Side-chain swaps in a nanobody against an Anoxybacillus aldolase

The target was bifunctional 4-hydroxy-2-oxoglutarate aldolase/2-dehydro-3-deoxy-phosphogluconate aldolase from Anoxybacillus.

Target sequence, possibly a single domain: MDLFEFIRSITIVPVIRGATVDNIIPIGLALQQGGIPIMEITMETREALYALEKAVLELEGMVVGAGTVIDSETAQRVIEAEAQFVVSPSFSVDVIQIAKKRKIFSVAGGLTPTEIVAAFQCGADMIKVFPASTFGPKYIQQIKEPLPHIPLMG

Starting nanobody, numbered sequentially along the chain: QVKLEESGGGSVQAGGSLRLSCAASGHTDSYFAMGWFRQVPGKEREGVARIKKSSGSTWYADSVRDRFTISQDNAKNTVYLQMNSLKLEDTAIYYCTLKKKYSKYNVDNENVWGQGTQVTVSS

Computed backbone of the complex, before any changes:
Amino acid sequence: MDLFEFIRSITIVPVIRGATVDNIIPIGLALQQGGIPIMEITMETREALYALEKAVLELEGMVVGAGTVIDSETAQRVIEAEAQFVVSPSFSVDVIQIAKKRKIFSVAGGLTPTEIVAAFQCGADMIKVFPASTFGPKYIQQIKEPLPHIPLMG
Amino acid sequence: QVKLEESGGGSVQAGGSLRLSCAASGHTDSYFAMGWFRQVPGKEREGVARIKKSSGSTWYADSVRDRFTISQDNAKNTVYLQMNSLKLEDTAIYYCTLKKKYSKYNVDNENVWGQGTQVTVSS
């Protein structure tokens, strides 16, 4: 089963903000015990990168990805830490292309049809409609009508 | 095919030391870390130590931190576990593992496991 099918099969990808080397393993174990074998660690601090590396190294059966990957330097670092997917809040050609070259699942942020189509054509595996809460689920449905072939998430 | 060959297990008195070795042979490019689990009969396997091949970054279980040291020889695809100040509760079967690199095309992340080597600590 590829990662795209895995992500589509699950309801929730928890986003962990403020991950530390001390808290990430307890958080990951709790998610696994709750039947949620996936998490996204946001790259807002340098310690989050070390927490990501630790989580990938220590947690068995856990799909661990990096969030808030906004530039090529961060993308390189998280992929070197063995992140299993990368999530950017915006469209970045460099992030998508690095992920594509390294065969890492990429989720690119996009709000408008133009951004969504551009990110998909650049090689993103999925597009996160962001920010989604302002416009609600009806907006995503309206985008999907003319673009049914593009994988979207909210 | 990848194979793991473990050595260095045995019996030792409490407070003593042992050094485990694990040599990987075959095509190892799809693996990013090597390490050790242990299993006490009737209990689940638990992680002991791991080392990332590319950086040498290490991890240790709290129960062995400061007593055990993992190290590697990448030229020989070999890892070592130096076990000092051994305690009765360290008695277990110790398994060497290789941890697979992830790709978006295959989420099957099956580790390679060694046959295990017995470590017995006596008073």

All structures and effects on binding were computed, not measured.

With K99R, binding was expected to increase relative to the starting nanobody. In the CDR3 loop, lysine had formed a salt bridge with target E60, whereas arginine hydrogen-bonded to the backbone of target V56 and L57, plausibly helped by its longer reach and extra donors. Binder S55 and V107 also gained hydrogen bonds, while N111 lost one. This mutant became the reference, the best design so far and the base for further swaps.

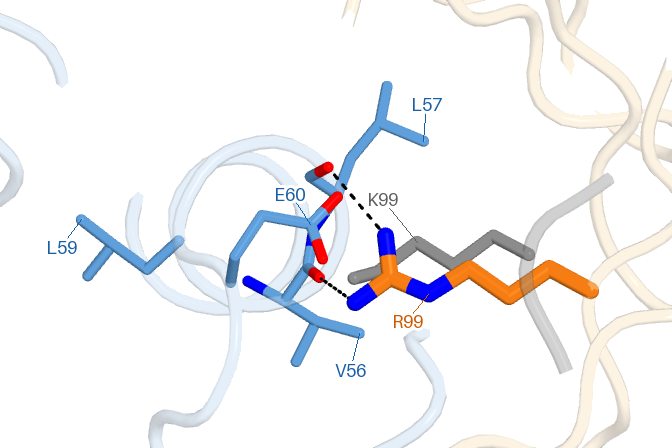
K99R, with the old side chain gray, the new one orange, and target V56, L57, L59 and E60 blue. Throughout, dashed lines are the polar contacts of just the one model drawn; some don't hold up in repeat predictions, and the text doesn't count them.

With A33L+R99K, predicted affinity fell sharply, and the nanobody could not be placed reliably. The reversion removed the arginine just gained, while leucine added bulk in CDR1 where alanine had only grazed target L57. Crowding may have compounded the loss of arginine.

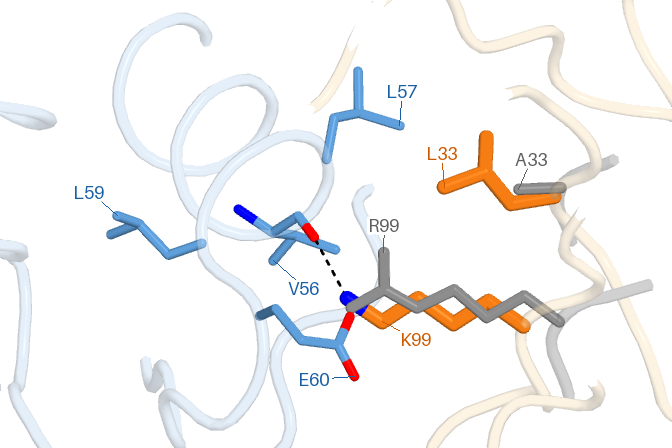
A33L+R99K beside target V56, L57, L59 and E60.

Introduced into the reference, T58V+K104V+V107N produced a large predicted loss in binding and no dependable pose. In CDR3, K104 had paired with target D125, and V107 had rested against target L3 and F6. Removing that charge and making a hydrophobic contact polar were both plausible causes.

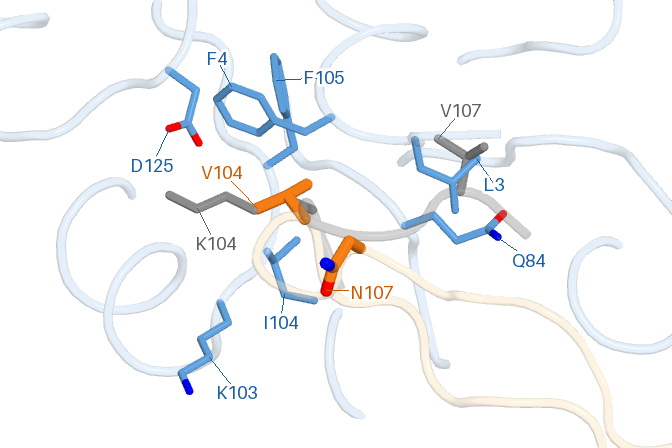
K104V+V107N near target L3, Q84, K103 and D125.

For W59Y+K101N+Y105K+N106F, the prediction was much weaker binding. Binder W59 had lain against target L57 and E58, and Y105 against target K103, while the other two positions made little contact. Altering those aromatic surfaces may have mattered, but no trustworthy structure emerged to show it.

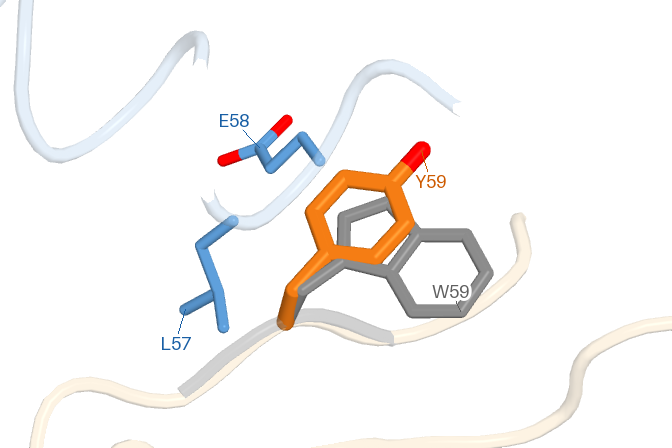
W59Y near target L57 and E58, with the mutant laid onto the earlier pose.

Given T58V+K101R, modelled binding rose. Binder position 58 brushed target L57 before and after. K101 had scarcely reached target E82, but arginine packed against it and formed a salt bridge, making this the likelier contributor, though it was not isolated. Binder S57 also gained a hydrogen bond to target E53. Both swaps were kept.

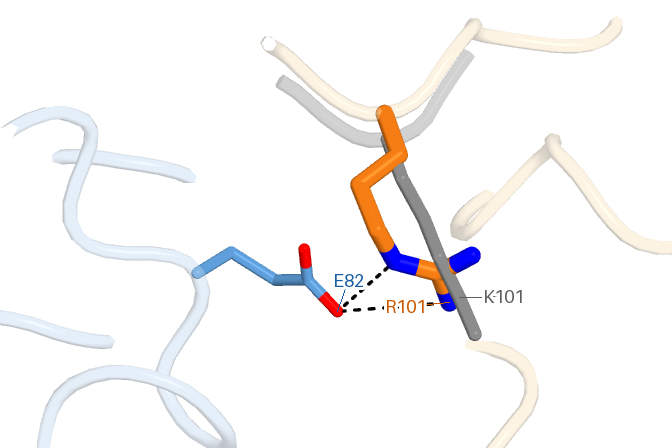
K101R beside target E82.

Once S57T+Y102M+S103T was introduced, binding was expected to increase over the reference. In CDR2, T57 traded serine's hydrogen bond to target E53 for packing against target L57. In CDR3, M102 retained contact with target Q84 and added V63, while T103 settled against target K103, which serine had only skimmed. Added nonpolar contact may explain the gain, and all three swaps were carried forward.

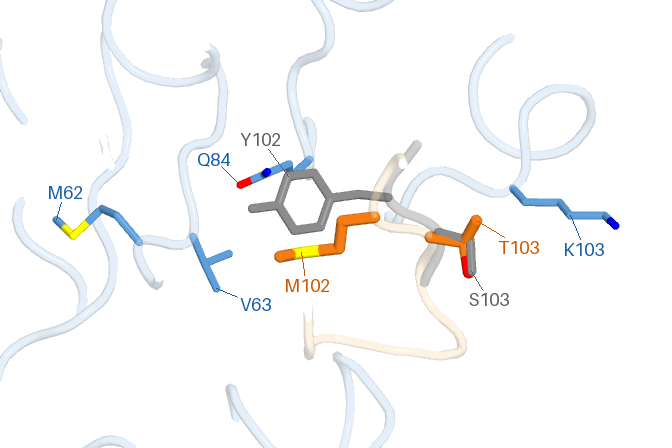
Y102M+S103T near target M62, V63, Q84 and K103.

With S54R+W59Y+R101S, predicted affinity fell. Binder position 54 stayed out of steady contact. Y59 exchanged tryptophan's hydrogen bond to target E58 for one to E53, and the short S101 lost the salt bridge to target E82. Binder R50 also gave up its backbone hydrogen bonds and switched its salt bridge from target E60 to E58. The new contacts apparently did not repay these losses.

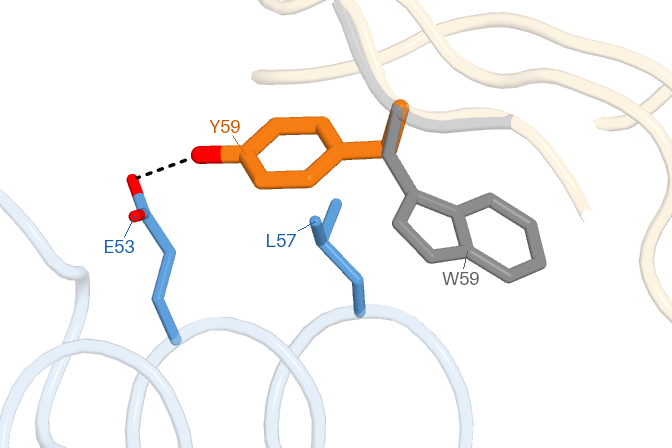
W59Y near target E53 and L57, with the old binder laid onto the new pose.

Adding R50T+N106R to the reference produced a large loss in computed binding, leaving the pose uncertain. In CDR2, R50 had hydrogen-bonded to the backbone of target L57 and E58 and paired with E60, a combination beyond a short, neutral threonine. Binder N106 had only grazed target M1 and D2, but arginine there could also have contributed.

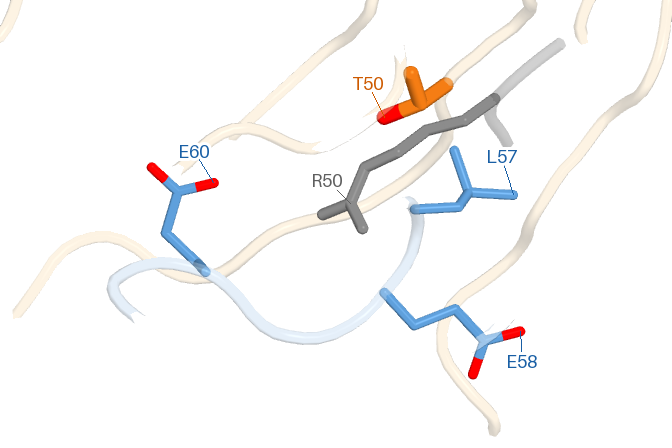
R50T beside target L57, E58 and E60.

The S54K+K104R mutant was predicted to bind far more weakly than the reference. Binder position 54 again made no lasting contact. R104 kept the salt bridge to target D125 but lost the backbone hydrogen bond to target K103 and the packing against I104. Binder R50 and S55 lost polar contacts too. Preserving charge was perhaps not enough at a site that also depended on shape, although neither swap was tested alone.

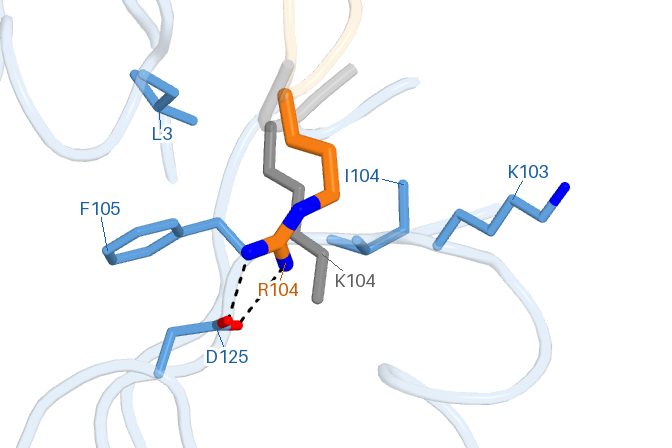
K104R among target L3, K103, I104, F105 and D125.

Given S30G+K53L+M102Y+D108Q, predicted binding rose. Binder positions 30, 53 and 108 had no steady contact before or after, and the restored Y102 kept target Q84 but gave up V63. Binder N109 gained a hydrogen bond to target E60, while R99 lost those to the backbone of target L57 and L59. These contacts did not clearly explain the gain. The mutant became the reference.

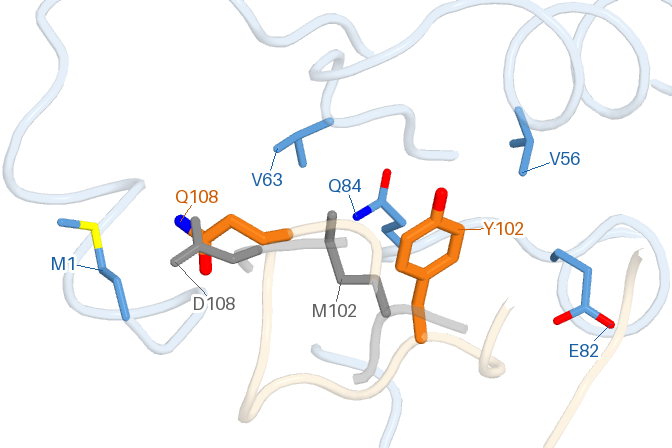
M102Y+D108Q with target M1, V56, V63, E82 and Q84.

Once R101I was made, binding was expected to decrease greatly, and no reliable pose remained. Arginine had packed and paired with target E82, despite lying near the like charge of target R102. This lone swap showed that the position mattered, probably because isoleucine could not form the salt bridge and its branched, hydrophobic side chain suited the charged surroundings poorly.

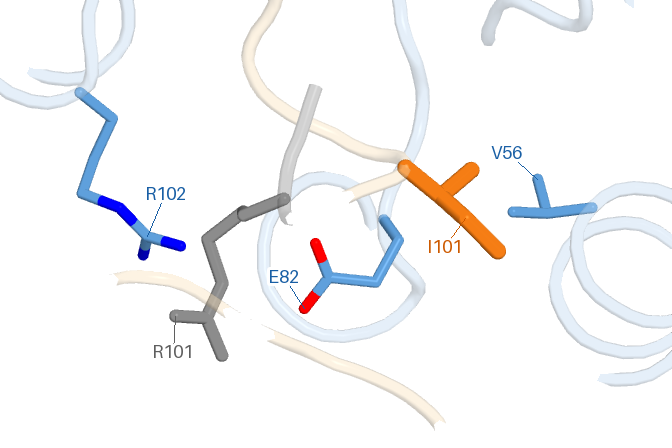
R101I near target V56, E82 and R102, with the mutant laid onto the earlier pose.

With R101W+T103K+Y105K, computed affinity fell steeply, and the nanobody's placement was unresolved. Tryptophan removed the charged partner of target E82. Binder T103 and Y105 had both leaned on target K103, so lysines there may have added repulsion.

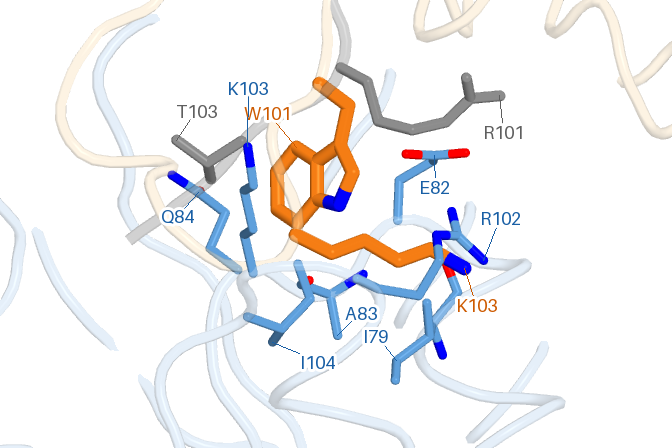
R101W+T103K near target E82, R102 and K103, with the mutant laid onto the earlier pose.

Introduced into the reference, R50F+K52R+R101L+Y102W produced a large predicted loss in binding, and the pose shifted. F50 kept only packing against target L57. R52 paired with target E53 and E82 but lost lysine's bond to the E80 backbone, while L101 touched target E82 and Q84 without a salt bridge. W102 spread across target D2, L3, F6 and V63, yet this extra packing apparently could not replace the lost polar contacts.

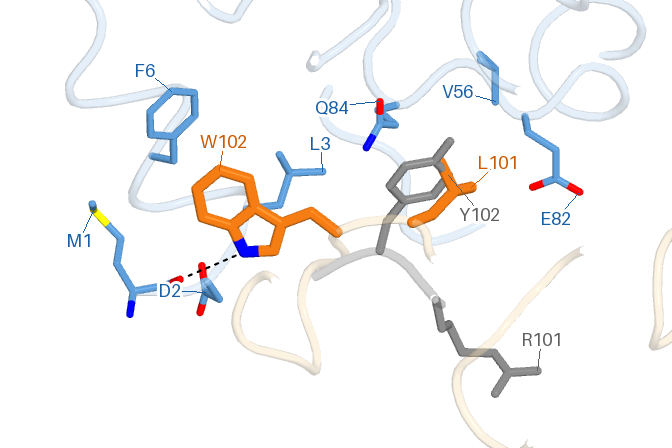
R101L+Y102W near target L3, F6, E82 and Q84, with the old binder laid onto the new pose.

For R50G+K52Y+T57K+V58L, all in CDR2, the prediction was greatly weakened binding. Glycine gave up all of arginine's contacts, and L58 made no steady contact either. Y52 hydrogen-bonded to target E53, while K57 took over the salt bridge to it. Because target E53 still had a charged partner, losing binder R50 seemed the likeliest cause, though an unproven one.

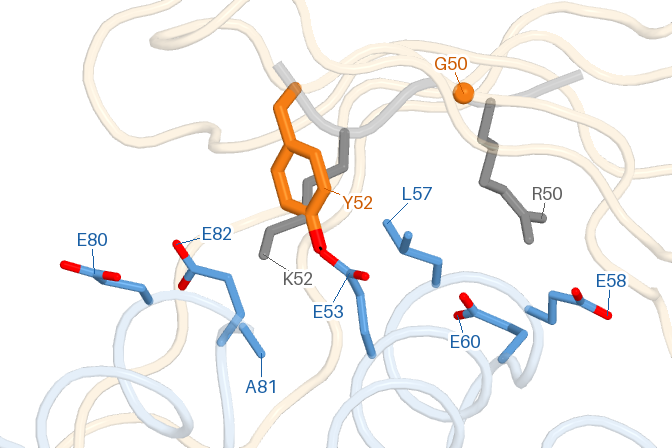
R50G+K52Y near target E53, L57, E58, E60 and E80.

Given Y102I+Y105F, modelled binding dropped sharply. Binder I102 still packed against target Q84, and binder F105 against target K103, so their own contacts did not explain the result. The damage may have been indirect, since binder R99 lost a salt bridge it had formed with target E60, and T103 lost its packing against target K103.

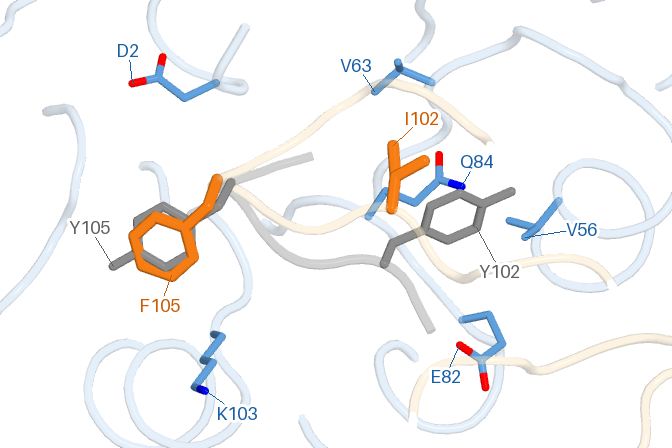
Y102I+Y105F near target V63, E82, Q84 and K103.

The best design was therefore the reference that carried S30G+K53L+S57T+T58V+K99R+K101R+S103T+D108Q. It was predicted to bind far better than the starting nanobody, through a confidently modelled interface.

Final sequence: QVKLEESGGGSVQAGGSLRLSCAASGHTDGYFAMGWFRQVPGKEREGVARIKLSSGTVWYADSVRDRFTISQDNAKNTVYLQMNSLKLEDTAIYYCTLRKRYTKYNVQNENVWGQGTQVTVSS

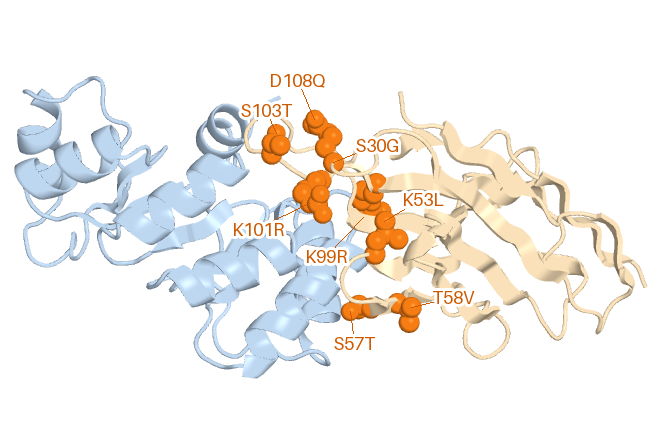
The final complex, with the target pale blue, the binder pale orange, and side chains that differ from the start as orange spheres.

Overall, the predictions favored long, positively charged binder side chains facing the target's acidic residues: R50 and R99 at target E60, K52 at E53, R101 at E82, and K104 at D125. Several also bonded to the target backbone, which suggested that geometry mattered alongside charge. Single swaps supported arginine over lysine at binder position 99 and over isoleucine at 101, while the other preferences were inferred from combined swaps.

Around these charges, the favored binder placed small hydroxyl side chains, S55 and T57, at target E53. Its aromatic residues supplied packing, with F32 against target V56 and E82, W59 against E58, Y102 against Q84, and Y105 against K103. Binder V107 covered the hydrophobic target L3 and F6. Methionine also appeared at binder position 102 in an improved mutant, so a ring there did not seem essential.

The predictions disfavored mutants that removed arginine from binder position 50 or 101, replaced K104 even with arginine, or put lysines beside target K103. Extra hydrophobic packing did not rescue predicted binding when the polar anchors were lost.